The target is a YfiR family protein from Comamonadaceae.

Target sequence: MGKKTWLMCVCSLVLSGVCGTARADEASVTLQLRRLVAGVIEYSQWPQMKAPLLVCVAGHDALERSLREHPLRSRHGELDIRHVSTTDAGNLDECEVLYVGNLSDAYAENLLRPLVGKPVVTIRQNPTHCSEISFFCIYLYAMPAAFEVNLDLVARSGVRLNPWVLTLAQPDAQKQP

Starting minibinder: DFEERAKEADEKGKVLPPYKGSPGFVAWLKKQIKRYIKAIEKAGEPLSEADKAFIKRYRKMLKFLDKLTDEEILNVNPP

Structure prediction before any mutation:
């Protein structure tokens, strides 16, 4: 009396998958955005340009911090980086570049609409619909990123683009010797 | 829906770029440059001397692109 039955208990550890909430690495996205901003500046010519070039950033603190801490080199000289707050935008007419990041379409429109026809290079991140009030609409949901350009708006702004800027749409396709 | 939005963007000079490396990328880029030249001419009536110079450079770029394949553009600097 007393057979010991050895039951091998196989404990399956169910690990929660590393289902990151982020579809793309935030650092990788920020590097892509830096390359885009650098390319836009390199390939743009403003009718009246002041040194330093003023790059205004709304709704993308990581990009803004990256541009401040690691300044871009530019054929136009040094850049100055301005924060655009959600409560006080300031005078956006002074910007050579305005980047509008993760903001509602309504608020982005309020920033962008007064700049139509002015020599401000405007970039809108992830709009629901690309309206005709920014030079560039960029879409960061996919890798590689896609973008649209409003050539009629650019033509009316007094800014002139080197059309080679259109080759910057995809990070792994942008290989410069 | 997406196709209709892409067609509308194309008509207004807002073009969703083809994936780089796909057939027709150079042809697409030439089309954008031609549309951009027309937009500058329309906006400028009459054209300034500066805009005439930009358009001349853009037309030289069109001639440069006439000789490139979709693969070659990946490793070429603009003229």
């Amino acid at each position: 009396m007393g057979k010991k039955t050895w039951l091998m208990c196989v404990c399956s550890l169910v690990l929660s998958g590393v289902c990151g909430t982020a579809r793309a690495d935030e650092a990788s996205v920020t590097l892509q955005l830096r390359r885009l901003v650098a390319g836009v500046i390199e390939y743009s010519q403003w009718p009246q340009m002041k040194a330093p070039l003023l790059v205004c950033v709304a709704g993308h603190d990581a990009l803004e911090r990256s541009l401040r801490e690691h300044p871009l080199r530019s054929r136009h000289g040094e850049l100055d980086i301005r924060h655009v707050s959600t409560t006080d935008a300031g005078n956006l007419d002074e910007c050579e570049v305005l980047y509008v990041g993760n903001l509602s379409d309504a608020y982005a429109e309020n920033l962008l609409r007064p700049l139509v026809g002015k020599p401000v290079v405007t970039i809108r991140q992830n709009p629901t619909h690309c309206s005709e009030i920014s030079f560039f609409c960029i879409y960061l949901y996919a890798m590689p990123a896609a973008f649209e350009v409003n050539l009629d708006l650019v033509a009316r702004s007094g800014v002139r683009l080197n059309p080679w800027v259109l080759t910057l749409a995809q990070p792994d396709a942008q290989k410069q010797p | 829906d997406f196709e209709e939005r892409a067609k509308e963007a194309d008509e207004k000079g807002k073009v969703l770029p083809p994936y780089k490396g796909s057939p027709g990328f150079v042809a697409w880029l030439k089309k954008q440059i031609k549309r951009y030249i027309k937009a500058i001419e329309k906006a400028g009536e009459p054209l300034s001397e500066a805009d005439k110079a930009f358009i001349k450079r853009y037309r030289k770029m069109l001639k440069f692109l006439d000789k490139l394949t979709d693969e070659e553009i990946l490793n070429v600097n603009p003229p």

Every structure and binding outcome here comes from computation, not experiment.

Q: What does R5F+R35E+I40P do? The binder's Arg5 and Arg35 make no steady contact, while Ile40 in helix 2 rests on target Ala155 and Arg160.

A: Predicted affinity falls sharply, and no reliable binding pose emerges. Proline probably disrupts helix 2, though the other replacements may contribute.

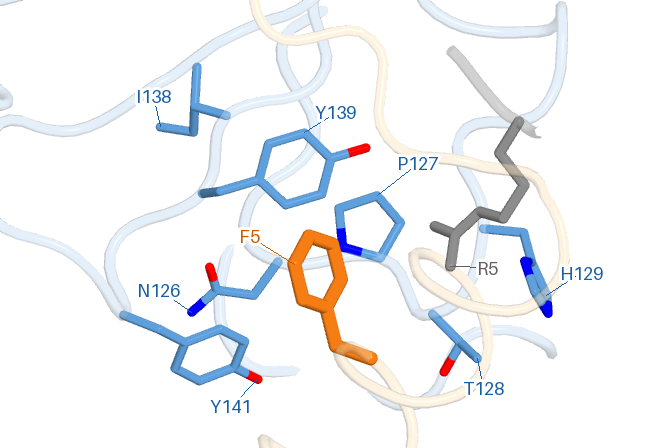
R5F laid onto the reference pose near target His129 and Tyr139, with the old side chain gray, the new one orange and target residues blue. The close-ups each come from a single predicted structure, whose polar contacts are dashed; the description keeps to bonds found in a majority of the models.

Q: How about K14V+Y36V? Binder loop residue Lys14 grazes target Cys130 and Glu148. Tyr36, in binder helix 2, lies against target Leu151, Val154 and Leu161 and hydrogen-bonds to the Leu161 backbone.

A: This variant is expected to be a weaker binder. Val14 meets target Glu148, but Val36 keeps only Leu151. Valine seems too short to fill this hydrophobic patch, and it has no hydroxyl.

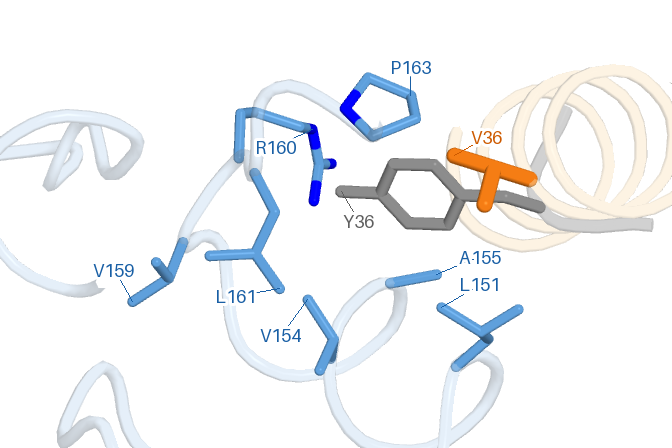
Y36V beside target Leu151, Val154 and Leu161.

Q: What follows from L29K+P78A? Leu29 in binder helix 2 touches target Leu166, and Pro78 in the tail touches target Tyr43 and Trp164.

A: The variant comes out far behind in the prediction, without a dependable pose. A charge at a hydrophobic contact is a plausible cause, but so is the trimmed tail.

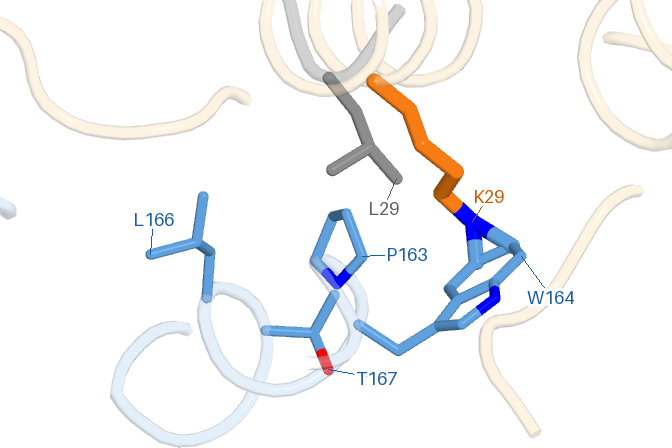
L29K near target Trp164 and Leu166.

Q: What about L16Y+I33M? The binder's loop residue Leu16 sits on target Glu148, and its helix 2 residue Ile33 on target Pro163.

A: Predicted affinity falls. Both contacts persist and Tyr16 adds target Ala146, but the binder shifts and its Phe54 leaves target Gln45. Neither replacement is clearly responsible.

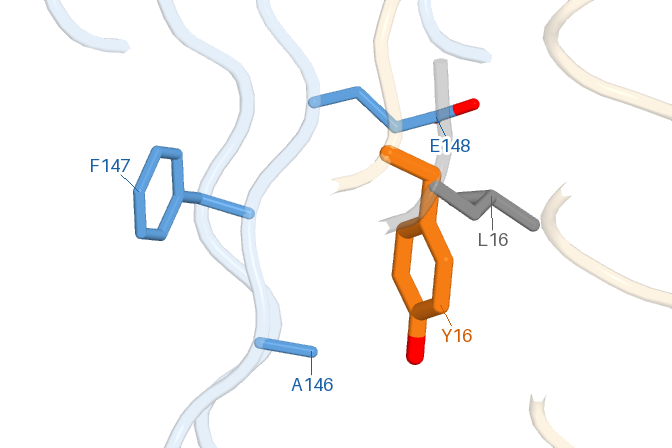
L16Y beside target Ala146 and Glu148.

Q: How does L16A+W28F+A39S fare? Binder Leu16 touches target Glu148, while Trp28 and Ala39 in helix 2 meet target Leu166 and Asp152, respectively.

A: It is about level in the prediction. Ala16 and Phe28 make only faint contact, but Ser39 hydrogen-bonds to target Asp152, and binder Val15 pairs backbones with target Val149. Gains and losses may cancel.

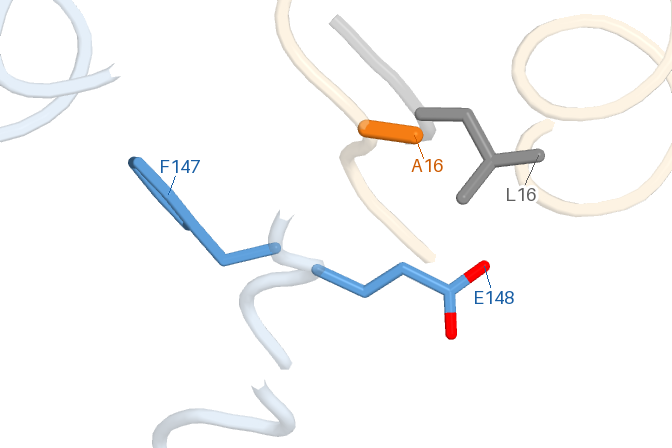
L16A next to target Phe147 and Glu148.

Q: And L16K+P79R, replacing Leu16 on target Glu148 and the binder's terminal Pro79 on target Trp164?

A: Predicted affinity hardly moves. Lys16 forms no salt bridge with target Glu148, and Arg79 only brushes target Asn162. A new backbone bond from binder Lys20 to target Ala173 may compensate.

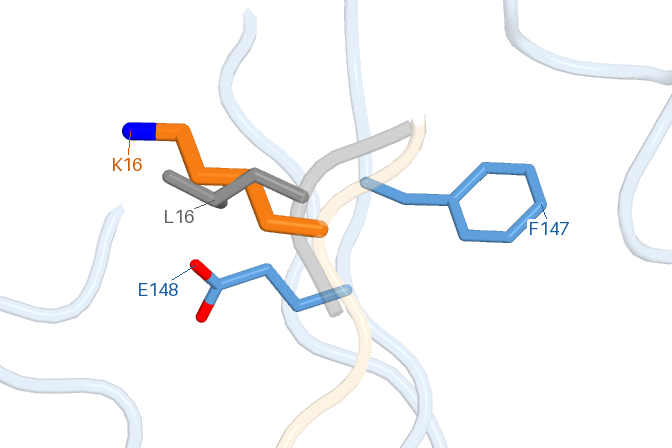
L16K near target Phe147 and Glu148.

Q: What does A9Q+K20P+L74M do? Binder Ala9 and Leu74 lack steady contacts, while loop residue Lys20 touches target Thr167 and bonds through its backbone to Gln170.

A: The prediction is essentially unchanged, although the pose moves. Pro20 keeps target Thr167 without the hydrogen bond, suggesting that bond is dispensable.

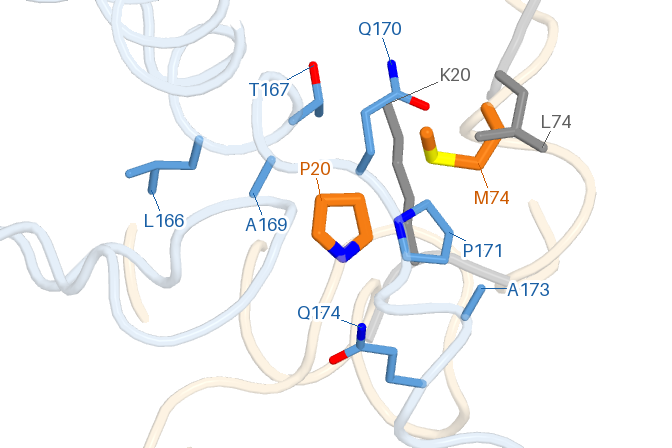
K20P and L74M with target Thr167 and Gln170.

Q: What happens with K20I+Q32A+N77F? Binder Lys20 meets target Thr167 and Gln170, Gln32 in helix 2 meets target Leu166, and tail residue Asn77 skims target Trp164.

A: Expected binding stays about the same. In a shifted pose, Ile20 touches target Gln170 and Ala32 makes little contact. Phe77 reaches target Trp164 and Thr167 as binder Ile73 and Pro78 leave that tryptophan, apparently an even trade.

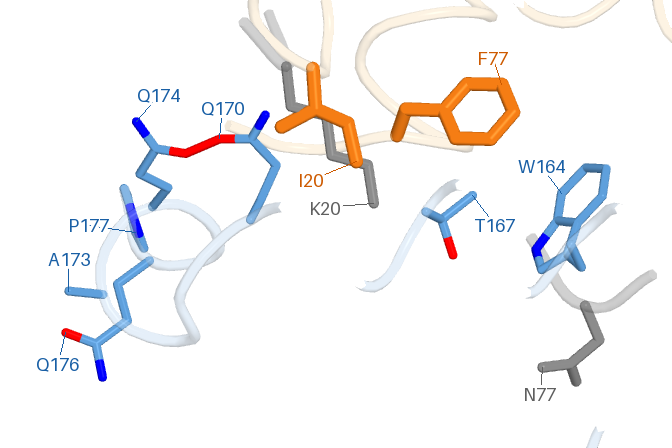
K20I and N77F with target Trp164, Thr167 and Gln170.

Q: How about P17F+L74V? Binder loop residue Pro17 lightly touches target Phe147 and Ala169, and Leu74 in helix 4 has no steady partner.

A: The prediction is roughly a tie. Phe17 pairs backbones with target Phe147 and nestles against Phe147, Val149, Leu166 and Ala169, while Val74 stays unengaged. The contacts do not explain the absence of a gain.

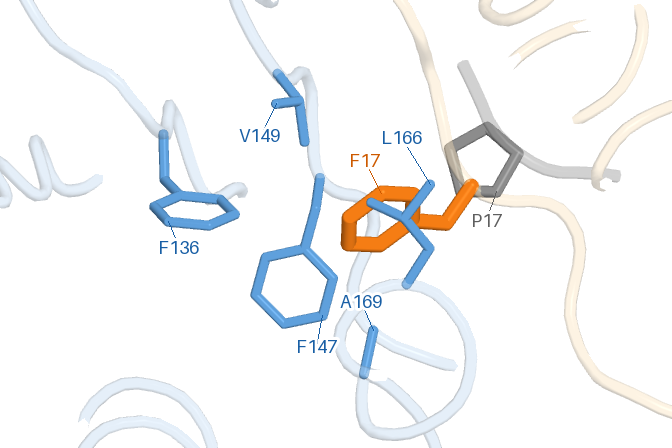
P17F among target Phe147, Val149, Leu166 and Ala169.

Q: What comes of K14L+Q32Y+P78I? Binder Lys14 grazes target Cys130 and Glu148, Gln32 meets target Leu166, and Pro78 meets target Tyr43 and Trp164.

A: A much weaker binder is expected. Tyr32 spreads over target Val149, Leu151, Pro163 and Leu166, Ile78 keeps only target Trp164, and Leu14 makes no steady contact. The binder moves and sheds contacts elsewhere, perhaps because the large ring acts as a wedge.

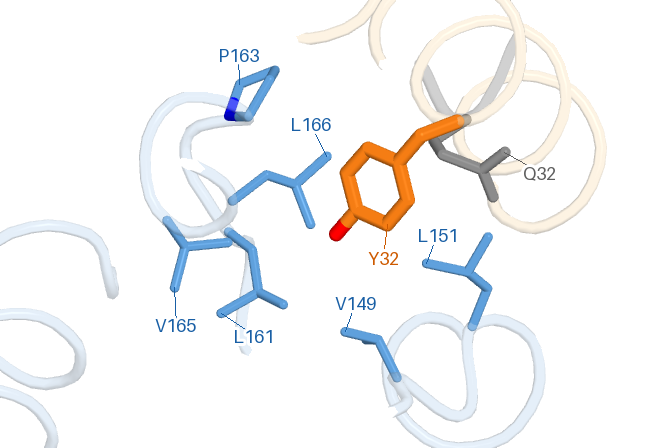
Q32Y among target Val149, Leu151, Pro163 and Leu166.

Q: And Q32M+A39S, where the old residues touch target Leu166 and Asp152, respectively?

A: Predicted affinity holds about steady. Met32 adds target Leu151, and Ser39 hydrogen-bonds to target Asp152. That bond may merely replace one with water.

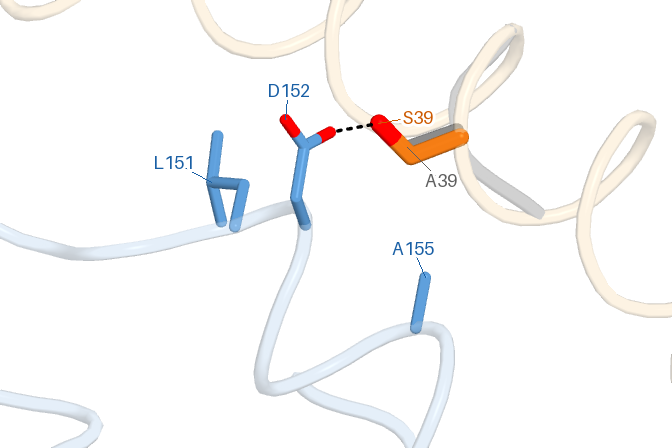
A39S beside target Asp152.

Q: What does K12R+Y19E do? Lys12 in binder helix 1 has no steady contact, and loop residue Tyr19 leans on target Pro144.

A: Predicted affinity rises, and this variant becomes the reference. Arg12 forms a salt bridge with target Glu148, while Glu19 only skims target Gln170. Binder Val15 pairs backbones with target Val149, and binder Pro17 settles on target Phe147. The salt bridge plausibly anchors the loop, though neither replacement is tested alone.

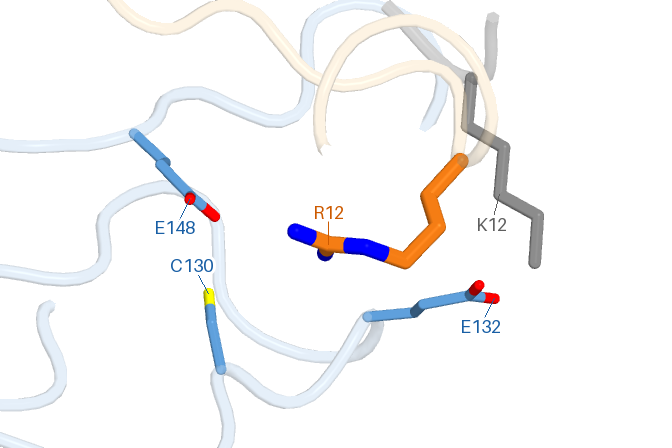
K12R with target Cys130, Glu132 and Glu148.

Q: How does K14M+Y36V+L65M compare? Binder Lys14 now touches target Cys130 and bonds to the Ser131 backbone. Tyr36 fills the patch around target Leu161, and Leu65 in helix 3 meets target Trp164.

A: It lands far behind in the prediction. Met14 lies along target Cys130 and Glu148 through Asn150, and Met65 keeps target Trp164, but Val36 retains only target Leu151. Losing the tyrosine is again the likeliest cause.

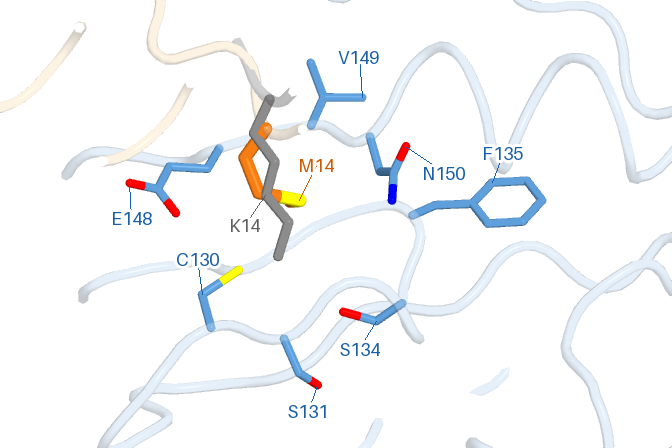
K14M near target Cys130, Glu148 and Asn150.

Q: What about D10E+K14R+K20S? Asp10 in binder helix 1 has no steady partner, Lys14 meets target Cys130 and Ser131, and Lys20 rests on target Thr167.

A: The variant comes out ahead in the prediction and becomes the reference. Arg14 forms a salt bridge with target Glu148 and hydrogen-bonds to the backbones of Ser131, Ser134, Phe135 and Glu148. Glu10 stays unengaged, and Ser20 keeps target Thr167. Arginine's ability to donate several hydrogen bonds probably matters most, although its effect is not isolated.

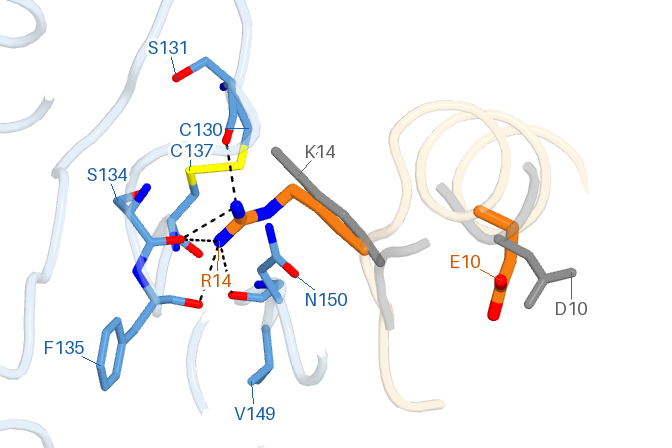
K14R and D10E with target Ser131, Ser134, Phe135 and Glu148.

Q: What follows from I40P+Y58F? Binder Ile40 touches target Ala155 and Arg160, while Tyr58 in helix 3 touches target Pro163 and bonds to the Leu161 backbone.

A: Predicted affinity falls steeply. Phe58 keeps target Pro163 but loses the bond, Pro40 disengages, and neighbors in helix 2 lose contacts. Both a distorted helix and the missing hydroxyl could contribute.

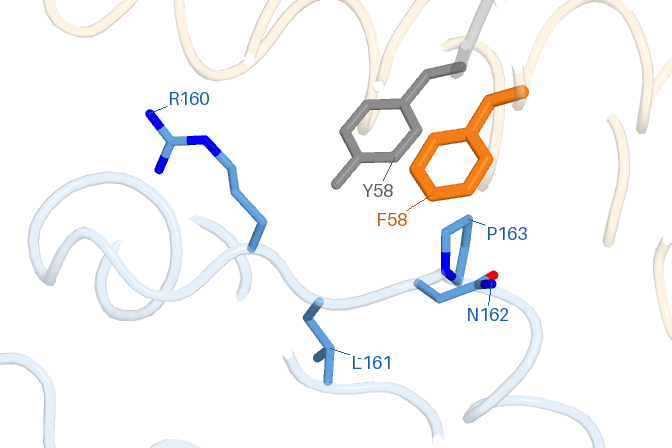
Y58F beside target Leu161 and Pro163.

Q: How does P17A+E19K+L29I fare? Binder Pro17 sits on target Phe147 and Ala169, Glu19 skims target Gln170 and Ala173, and Leu29 meets target Leu166.

A: Expected binding is little changed. Ala17 pairs backbones with target Phe147, Lys19 has no steady contact, and Ile29 keeps target Leu166. A similarly sized hydrophobic residue appears sufficient at position 29.

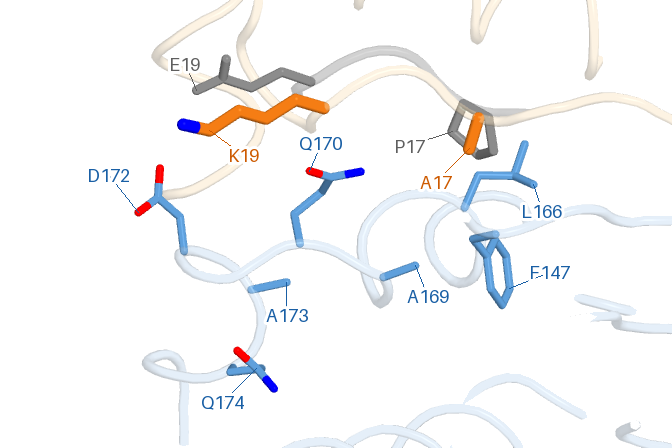
P17A and E19K with target Phe147, Ala169 and Gln170.

Q: And V15A+P18A+L29Y? Binder Val15 pairs backbones with target Val149, Pro18 has no steady partner, and Leu29 touches target Leu166.

A: This is expected to be a far weaker binder. Tyr29 bonds to the backbones of target Pro163 and Trp164, but the pose changes. Neither alanine engages, and binder Arg12 loses its salt bridge. The bulkier ring may displace the binder, or the alanines may loosen its loop.

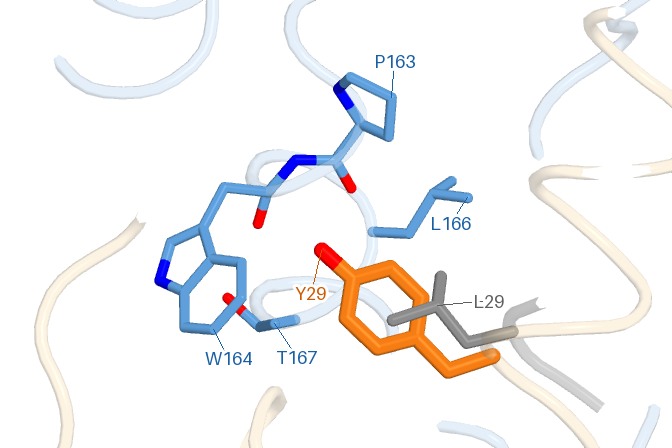
L29Y with target Pro163, Trp164 and Leu166.

Q: What does P17Y+Y36F do? Binder Pro17 touches target Phe147 and Ala169, while Tyr36 covers its hydrophobic patch and bonds to the backbone of target Leu161.

A: Predicted affinity falls a long way. Tyr17 meets target Phe147 and Gln170. Phe36 keeps target Leu151, Leu161 and Pro163 but lacks the hydrogen bond, and binder Arg14 loses some bonds too. Since position 17 accepts phenylalanine in an earlier variant, the missing hydroxyl at 36 is the stronger suspect.

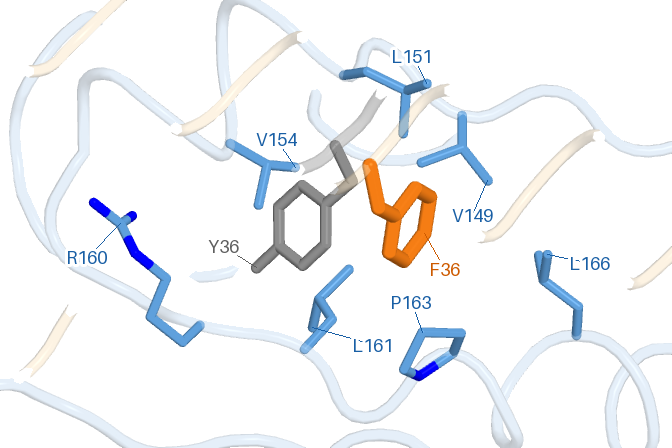
Y36F among target Leu151, Leu161 and Pro163.

The best design carries D10E+K12R+K14R+Y19E+K20S. It comes out far ahead of the start in the prediction, with a confidently modelled interface.

Final sequence: DFEERAKEAEERGRVLPPESGSPGFVAWLKKQIKRYIKAIEKAGEPLSEADKAFIKRYRKMLKFLDKLTDEEILNVNPP

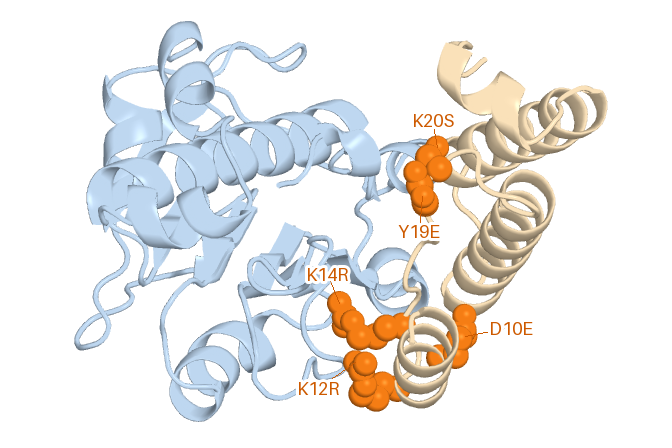
The final complex, with the target pale blue, the binder pale orange and side chains that differ from the start as orange spheres.

So what does this target want? The predictions favor arginines at binder positions 12 and 14, which engage target Glu148 and nearby backbone oxygens, followed by a loop whose residue 15 pairs with the backbone of target Val149. They also favor tyrosine at 36, with its ring on the hydrophobic patch and its hydroxyl bonded to target Leu161. Binder Tyr58 bonds to the same residue, though the evidence for its importance is thinner.

Around these anchors, the favored designs keep a medium-sized hydrophobic side chain at 29 against target Leu166, isoleucine at 40, and nonpolar residues around target Trp164. Binder positions 16, 17, 19 and 20 tolerate varied side chains. The predictions disfavor variants with proline at 40, lysine or tyrosine at 29, tyrosine at 32, or replacements of Tyr36 or Pro78, although each of these comes with other changes. Extra contacts at one position seem to count for little when established ones are lost.